Editing a Three-Helix Minibinder against an Hpt Domain-Containing Protein

The target is an Hpt domain-containing protein from Sulfuricurvum sp.

Target sequence: MMDNTLYIEGIDIKSALGRVAGNEKLLRKLLGRFVETQTDAITRIKTAIALNDLETAIRESHTIKGLAGNFGANTLFHNAETLEFLLREPMRDHLDEVLLTLEIEFKQIMKKITVSLAITEVSPQTNLQ

Starting binder sequence: MEPLTPEEQAELARMVGAFGPVLPGSPEAYREAMRDPSKRADLEMLEQFIRDYREVALEERRQ

Here is the predicted structure of the unmutated complex.
Amino acid sequence: MMDNTLYIEGIDIKSALGRVAGNEKLLRKLLGRFVETQTDAITRIKTAIALNDLETAIRESHTIKGLAGNFGANTLFHNAETLEFLLREPMRDHLDEVLLTLEIEFKQIMKKITVSLAITEVSPQTNLQ
Amino acid sequence: MEPLTPEEQAELARMVGAFGPVLPGSPEAYREAMRDPSKRADLEMLEQFIRDYREVALEERRQ
């Protein structure tokens, strides 16, 4: 059901709706805010790491992890958790691989969320409200 | 941030109980959470969640 059923590959929508007590309007708001605020998150993390600003890198990774958990984006959650843990270790072995894995999943999820939200806003007058 | 009403607390408890972070119950608990960057991020995300919840609730009353 395209018109009234939110579907996003890679997100457990049923679990996400359960977390907001069935409030689909709220879930859509949260997904929109994720797109609005996190578009450049991977770039910010890479920049923070390059500047040795580990506090910022950890905070940004933790934010992605928390948001992914709220949406049931389980692969994204695991990838962000792995990065956050690695950033807290003195020897950050495999940092490049962990970052690339996170970036690939993040971009896929971001795109799928954006497309899904745009589809449910098809009517200009209905969707502008 | 404005304090939660009893109605908001009841509804949010059903939601937040499914998430990991909980609202600090006191000013002392709040200060402790703000000392750690990850706990700060959790609190900021929760506060933004409450703002979004309130905005959605307001929009529904307009209808």

Every structure and every verdict on binding below is computed, and none has been tested by experiment.

1. The first candidate makes the edits Met15→Asp/Gln48→Gly in the starting design. Met15, on binder helix 1, lies against the target's Val20, Ala21 and Leu26; Gln48, on helix 3, rests on the target's Arg33. There is reason to expect that this pair makes binding to the target much weaker, so the starting design remains the working design. The model finds no trustworthy pose, leaving no new contacts to read. A likely factor is the charge of Asp15, which suits nonpolar neighbors poorly.

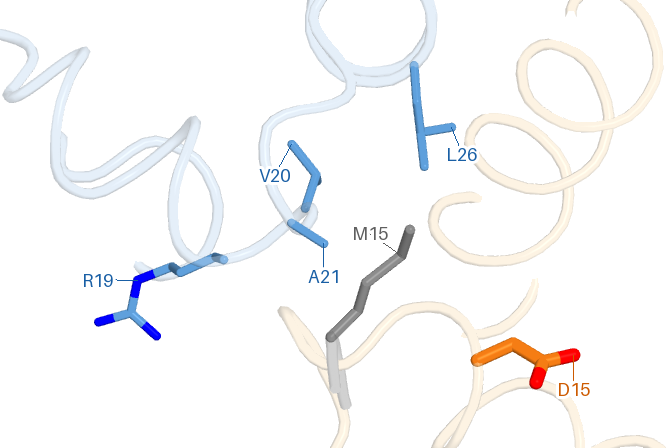
Met15→Asp, modelled on the earlier design's pose, with the old side chain gray, the new one orange and the target's Arg19, Val20, Ala21 and Leu26 blue. Here and below, any dashes link polar atoms that lie close in one sampled model; the description keeps to bonds found in a majority of the models.

2. The next candidate carries Met45→His/Phe49→Ile, both on helix 3. Met45 sits against the target's Thr63, Gly66 and Leu67, and Phe49 against its Val20, Leu26 and Leu30. For this variant, predicted affinity is far lower than for the working design, which stands. The complex is not placed reliably, so the new contacts are unknown. Histidine is more polar than methionine, which may count against it beside Leu67, but the two edits are not separated.

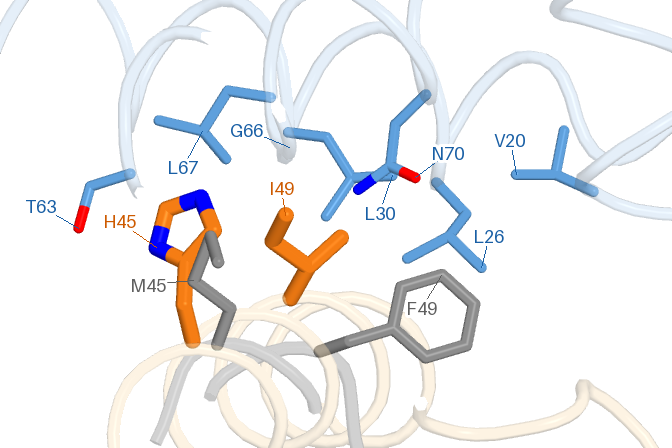
Met45→His and Phe49→Ile, modelled on the earlier design's pose, near the target's Val20, Leu26, Leu30, Thr63, Gly66, Leu67 and Asn70.

3. Here the edits are Asp52→Ile/Gln63→Arg. Asp52, on helix 3, touches the target's Lys29, Leu30 and Arg33 and forms a salt bridge with Arg33; Gln63, at the tail end, only grazes Lys25. If the binder undergoes these edits, its complex with the target is predicted to form less readily, and neither is kept. Ile52 still touches those three residues and adds Leu26, while Arg63 finds no lasting partner. Gln48 loses Arg33, and Glu55 loses its packing on Lys29. The missing negative charge opposite Arg33 is a plausible cost.

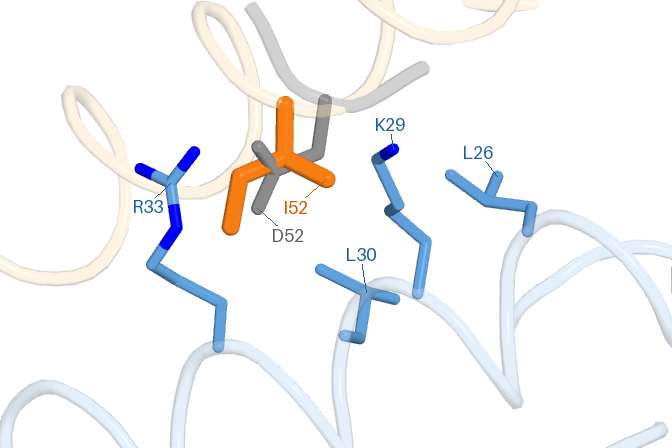
Asp52→Ile beside the target's Leu26, Lys29, Leu30 and Arg33.

4. This candidate combines Phe19→Trp/Met45→Ile. Phe19, on helix 1, touches the target's Asn70; Met45 still covers Thr63, Gly66 and Leu67. The pair seems to help binding, by the model's prediction, and both edits enter the working design. Trp19 and Ile45 touch the same target residues as their predecessors, so the contacts alone do not explain the gain. Tryptophan's larger aromatic surface may contribute.

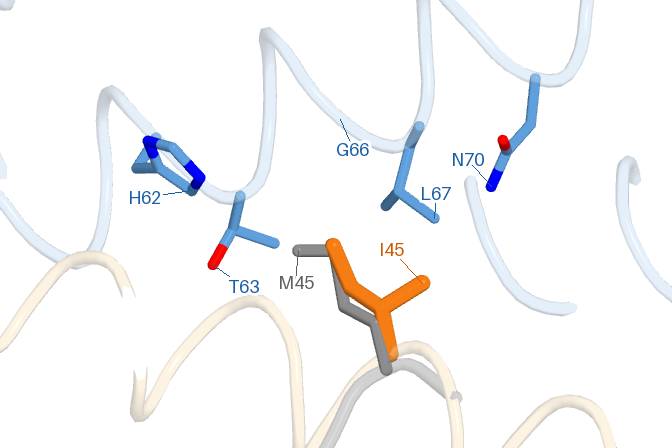
Met45→Ile beside the target's His62, Thr63, Gly66, Leu67 and Asn70.

5. Two helix 3 edits come next, Phe49→Leu/Asp52→Val. In the working design Phe49 packs against the target's Leu26 and Leu30, while Asp52 touches Lys29 and Leu30 and pairs with Arg33. There is reason to expect much weaker binding from this combination, and the working design is unchanged. No dependable pose emerges. Val52 cannot offer Arg33 an opposite charge, but whether that or the smaller residue 49 matters more is left open.

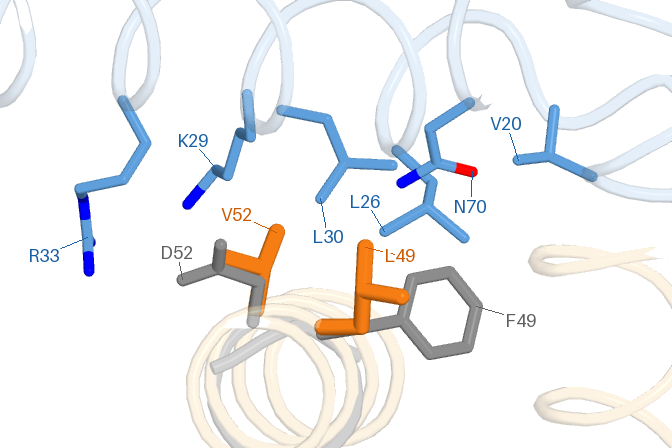
Phe49→Leu and Asp52→Val near the target's Val20, Leu26, Lys29, Leu30, Arg33 and Asn70.

6. The candidate has Arg35→Leu/Asp42→Ser/Glu55→Thr. Arg35, on helix 2, scarcely meets the target's Glu55. On helix 3, Asp42 hydrogen-bonds to the target's His62, and the binder's Glu55 packs on Lys29 and forms a salt bridge with it. Predicted affinity for the target is far lower than the working design's, so all three edits are dropped. The new interface cannot be read with any confidence. One likely loss is the negative charge facing Lys29, which threonine lacks.

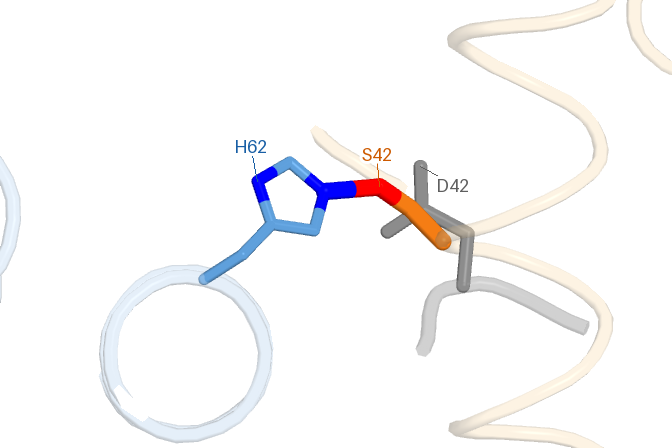
Asp42→Ser beside the target's His62.

7. Three helix 3 positions change together: Arg40→Ile/Asp42→Tyr/Phe49→Thr. Arg40 packs on the target's Arg59 despite their like charges, Asp42 hydrogen-bonds to His62, and Phe49 lies on Leu26 and Leu30. If the binder undergoes these edits, its complex is predicted to form far less readily; the working design stays as it is. The model settles on no clear arrangement. Threonine, smaller and more polar than phenylalanine, probably serves the two leucines poorly, though the other edits may share the blame.

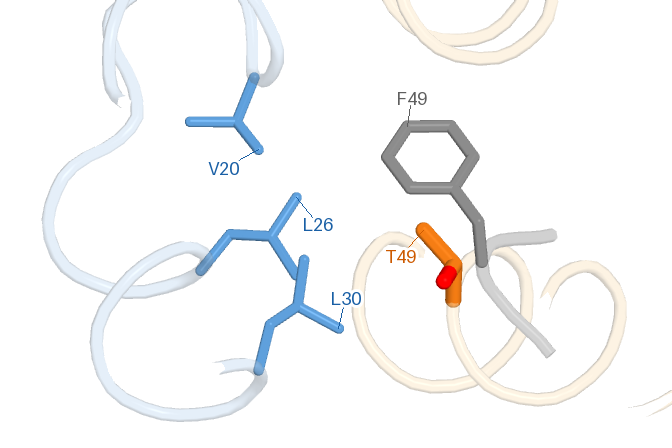
Phe49→Thr beside the target's Val20, Leu26 and Leu30.

8. The edits are Pro37→Glu/Glu60→Arg. Pro37, at the start of helix 3, packs on the target's Glu55, Ile58 and Arg59; Glu60, near that helix's far end, packs on Lys25. The pair seems to hurt predicted binding badly, and neither edit is carried forward. The new contacts stay unresolved. Each edit brings like charges together, Glu37 near the target's Glu55 and Arg60 near Lys25, which may explain the loss.

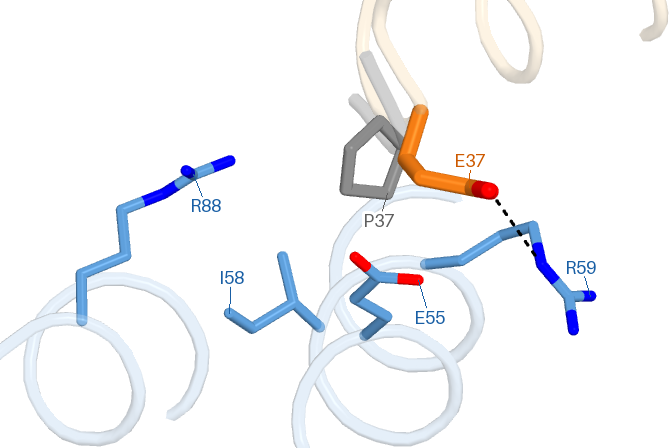
Pro37→Glu near the target's Glu55, Ile58, Arg59 and Arg88.

9. This candidate makes Phe49→His/Glu60→Asp. Phe49 rests on the target's Leu26 and Leu30, and Glu60 on Lys25. There is reason to expect that the two edits together make binding weaker, so the working design holds. His49 keeps both leucines, and Asp60 forms a salt bridge with Lys25. Elsewhere, Arg14 gains Ala21, Met15 trades Val20 and Leu26 for Asn70, Trp19 gains a hydrogen bond to Asn70, and Asp52 loses Leu30. Histidine's greater polarity is a plausible drawback beside leucines.

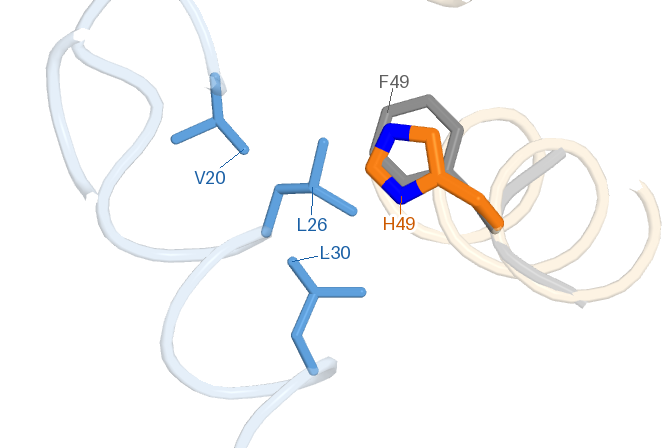
Phe49→His beside the target's Val20, Leu26 and Leu30.

10. Now Gln48→Glu/Asp52→Glu are tried. Gln48 packs on the target's Arg33; Asp52 pairs with that same arginine and touches Lys29 and Leu30. This variant's predicted affinity is far lower than the working design's, which is retained. Its pose is too uncertain to interpret. Both new side chains are negative, as Arg33 should favor, so lack of opposite charge is not the explanation; the extra length of Glu52 may be a problem.

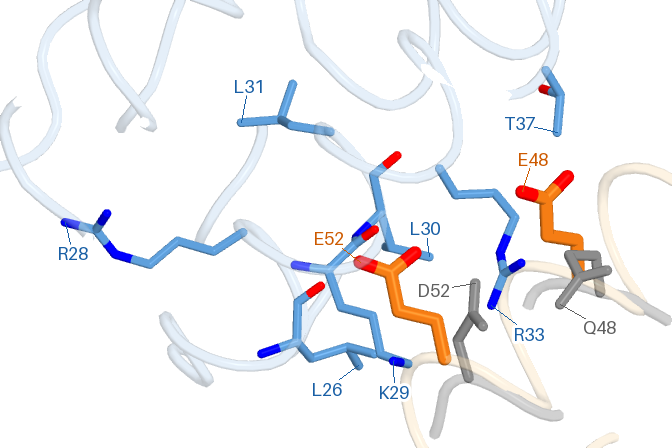
Gln48→Glu and Asp52→Glu, modelled on the earlier design's pose, near the target's Leu26, Arg28, Lys29, Leu30, Leu31, Arg33 and Thr37.

11. The candidate carries Met15→Ile/Phe49→Leu. Met15 packs on the target's Val20, Ala21 and Leu26, and Phe49 on Leu26 and Leu30. If the binder undergoes these edits, its complex is predicted to form more readily, and both join the working design. Ile15 keeps all its neighbors, while Leu49 keeps only Leu30. Glu11 gains a hydrogen bond to Asn23, and Asp42 now packs on His62. Both positions stay nonpolar, which fits their surroundings, but the source of the gain is not isolated.

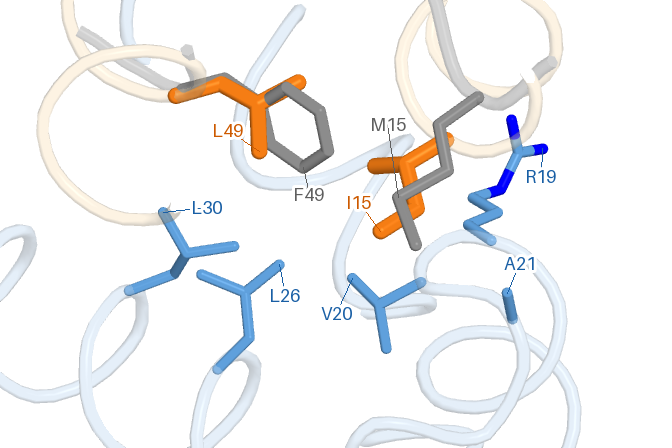
Met15→Ile and Phe49→Leu near the target's Arg19, Val20, Ala21, Leu26 and Leu30.

12. Next come Glu11→Arg/Asp52→Ser. Glu11, on helix 1, hydrogen-bonds to the target's Asn23; Asp52 touches Lys29 and Leu30 and pairs with Arg33. The combination seems to hurt binding severely, according to the prediction, and the working design is kept. No usable pose results. Serine offers neither a charge for Arg33 nor much nonpolar surface for Leu30, a possible reason, although Arg11 may also be at fault.

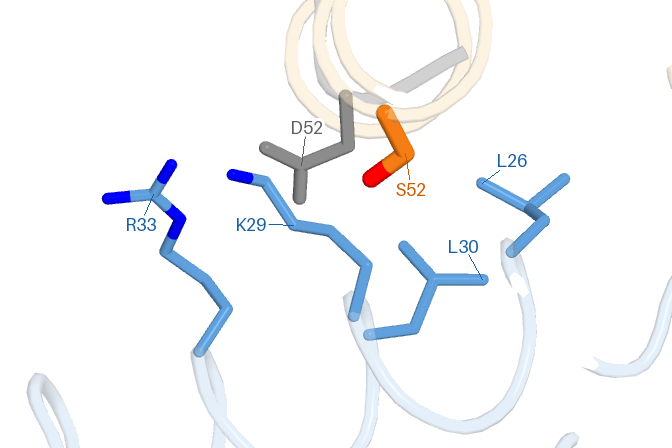
Asp52→Ser, modelled on the earlier design's pose, near the target's Leu26, Lys29, Leu30 and Arg33.

13. The edits are Arg31→Ala/Arg40→Lys/Arg51→Glu. Arg31, on helix 2, and Arg51, on helix 3, have no lasting contact with the target; Arg40 packs on Arg59. There is reason to expect weaker binding from this trio, and none of it is adopted. Lys40 still packs on Arg59, again with like charges close, and residues 31 and 51 remain without partners. Ile45 loses Gly66. These modest changes do not clearly account for the result.

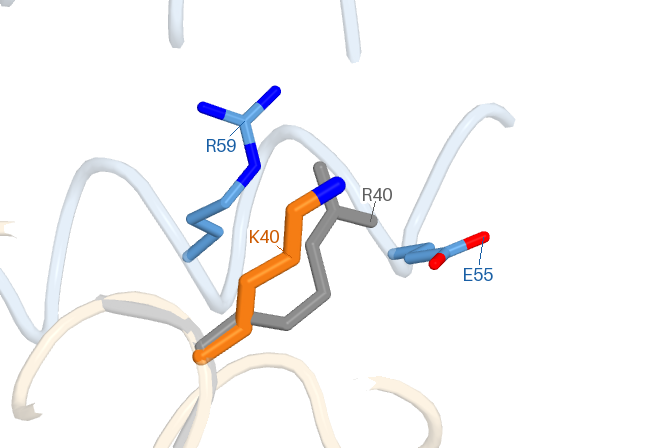
Arg40→Lys beside the target's Glu55 and Arg59.

14. This candidate has Ser38→Val/Asp52→Val. Ser38, early in helix 3, packs on the target's His62 and hydrogen-bonds to His62, Glu84 and Arg88; Asp52 touches Lys29 and Leu30 and pairs with Arg33. Predicted affinity is similar to that of the working design, which is not replaced. Val38 keeps only its packing on His62. Val52 touches Leu26, Lys29, Leu30 and Arg33. Glu59 gains a salt bridge with Lys29, whereas Asp36 loses one with Arg88, Pro37 loses Ile58, and Glu55 loses its packing on Lys29. Added nonpolar contact may offset the lost polar ones.

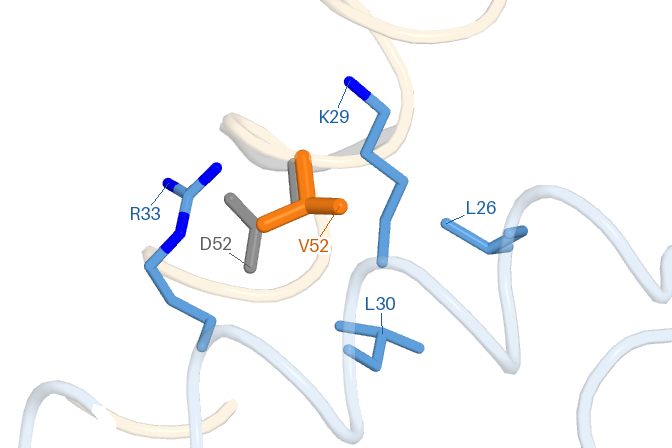
Asp52→Val, paired with Ser38→Val, beside the target's Leu26, Lys29, Leu30 and Arg33.

15. Three edits on helix 3 follow: Arg40→Lys/Asp52→Val/Glu60→Leu. Arg40 packs on the target's Arg59, Asp52 pairs with Arg33 and touches Lys29 and Leu30, and Glu60 packs on Lys25. If the binder undergoes all three, its complex is predicted to form far less readily, so the working design does not change. The model cannot place this complex securely. Asp52→Val is tolerated beside Ser38→Val, so it need not be the cause here, and the contacts do not settle the matter.

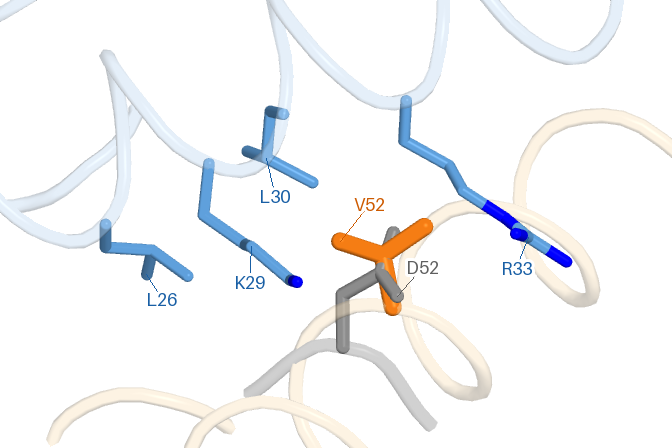
Asp52→Val, in its combination with Arg40→Lys and Glu60→Leu, near the target's Leu26, Lys29, Leu30 and Arg33.

16. The candidate makes Ile15→Ala/Arg35→Asp. Ile15 packs on the target's Val20, Ala21 and Leu26; Arg35 has only marginal contact with Glu55. The pair seems to hurt binding greatly in the prediction, and Ile15 and Arg35 both stay. The interface is left undefined. Alanine is much smaller than isoleucine and probably covers less of this nonpolar patch, though Asp35 could also contribute.

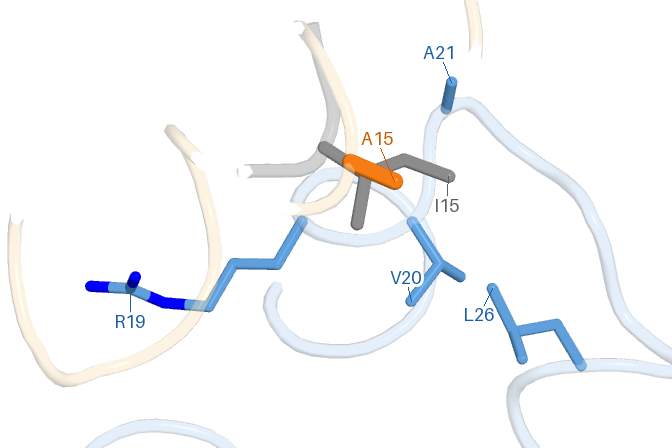
Ile15→Ala beside the target's Arg19, Val20, Ala21 and Leu26.

17. Here the edits are Pro21→Leu/Ala29→Glu/Glu60→Leu. Pro21, in a loop, and Ala29, on helix 2, have no lasting contact with the target; Glu60 packs on Lys25. There is reason to expect that the trio makes binding much stronger, and all three edits enter the working design. Leu60 still packs on Lys25, now joined by Glu59, while residues 21 and 29 remain without partners. Glu11 loses its hydrogen bond to Asn23, Ile15 loses Leu26, and Ile45 loses Gly66. The contacts do not explain so large a gain.

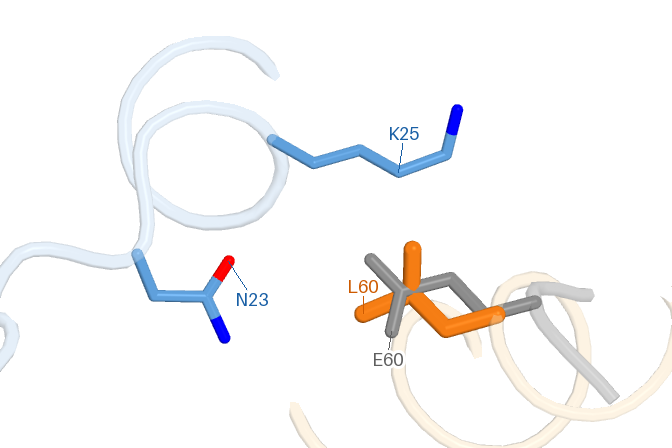
Glu60→Leu beside the target's Asn23 and Lys25.

18. The next candidate carries Gln48→Pro/Leu49→His/Glu55→His, all on helix 3. Gln48 packs on the target's Arg33, Leu49 on Leu30, and the binder's Glu55 on Lys29, with a salt bridge. Predicted affinity is far lower than the working design's, and the edits are discarded. No convincing pose is found. Losing the negative charge opposite Lys29 is one probable cost among several.

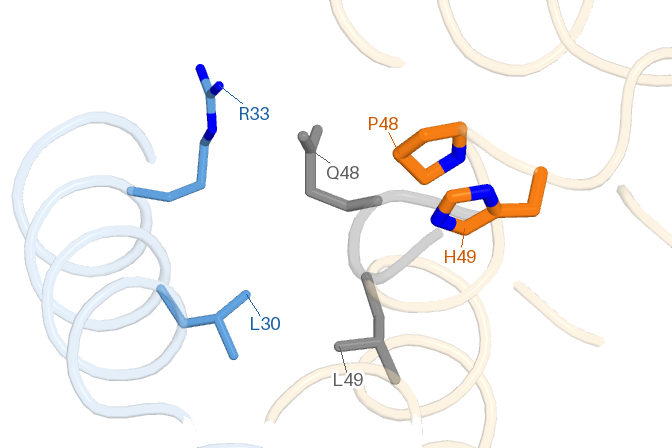
Gln48→Pro and Leu49→His, modelled on the earlier design's pose, near the target's Leu30 and Arg33.

19. This candidate combines Glu11→Leu/Gln48→Glu/Glu55→Gln. Glu11 makes slight contact with the target's Ala21 and Asn23, Gln48 packs on Arg33, and the binder's Glu55 packs on and pairs with Lys29. If the binder undergoes these edits, its complex is predicted to form far less readily, and the working design stands. The new contacts cannot be trusted. Glutamine is close to glutamate in size but uncharged, so the lost attraction to Lys29 may matter.

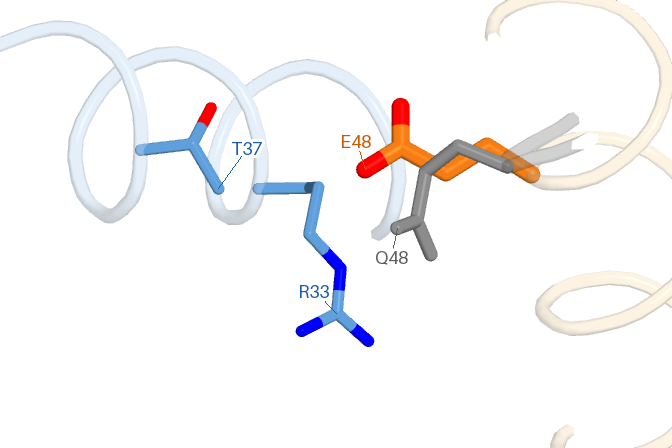
Gln48→Glu, modelled on the earlier design's pose, near the target's Arg33 and Thr37.

The best design overall is the candidate from trial 17, which unites Met15→Ile, Phe19→Trp, Pro21→Leu, Ala29→Glu, Met45→Ile, Phe49→Leu and Glu60→Leu. It is predicted to bind far better than the starting design.

Final binder sequence: MEPLTPEEQAELARIVGAWGLVLPGSPEEYREAMRDPSKRADLEILEQLIRDYREVALELRRQ

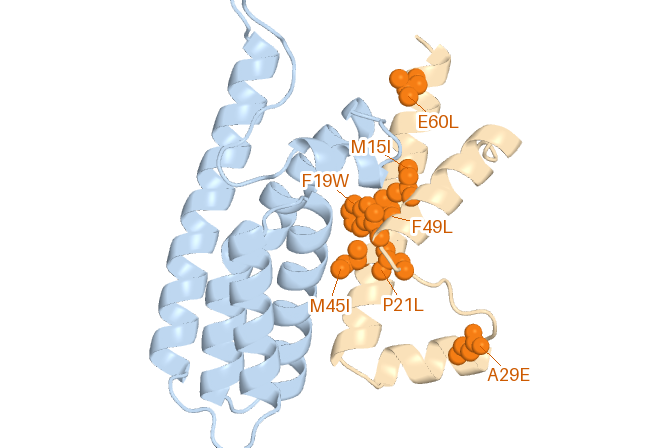
The whole final complex, with the target pale blue, the binder pale orange and the side chains that differ from the start shown as orange spheres.

What this target wants from a binder

The predictions favor a nonpolar core on helices 1 and 3. Position 15 calls for a sizeable nonpolar side chain against Val20 and Ala21: isoleucine is in the best design, while candidates with aspartate or alanine fare far worse. Tryptophan at 19 meets Arg19, Leu30, Leu67, Asn70 and Phe71. Isoleucine at 45 covers Thr63 and Leu67. Leucine at 49 suits Leu30, though it succeeds in one combination and fails in another; candidates with histidine or threonine there all lose ground.

Around this core, the target's positive residues favor negative partners. Glu55 faces Lys29, and every candidate that replaces it with a neutral residue or histidine does far worse, always alongside other edits. Asp52 faces Arg33 and is the safest choice seen, although valine holds even in one pairing. Glu59 meets Lys25, beside Leu60. Ser38 hydrogen-bonds to Glu84 and Arg88, and Asp42 to His62. Gln48 is best left alone, since every candidate that changes it fares far worse.

What to avoid is charge in the nonpolar patch, small or polar replacements at its center, and like charges brought together near Glu55 or Lys25 of the target. Because the edits always come in groups, these remain leanings of the model, not proven rules for single residues.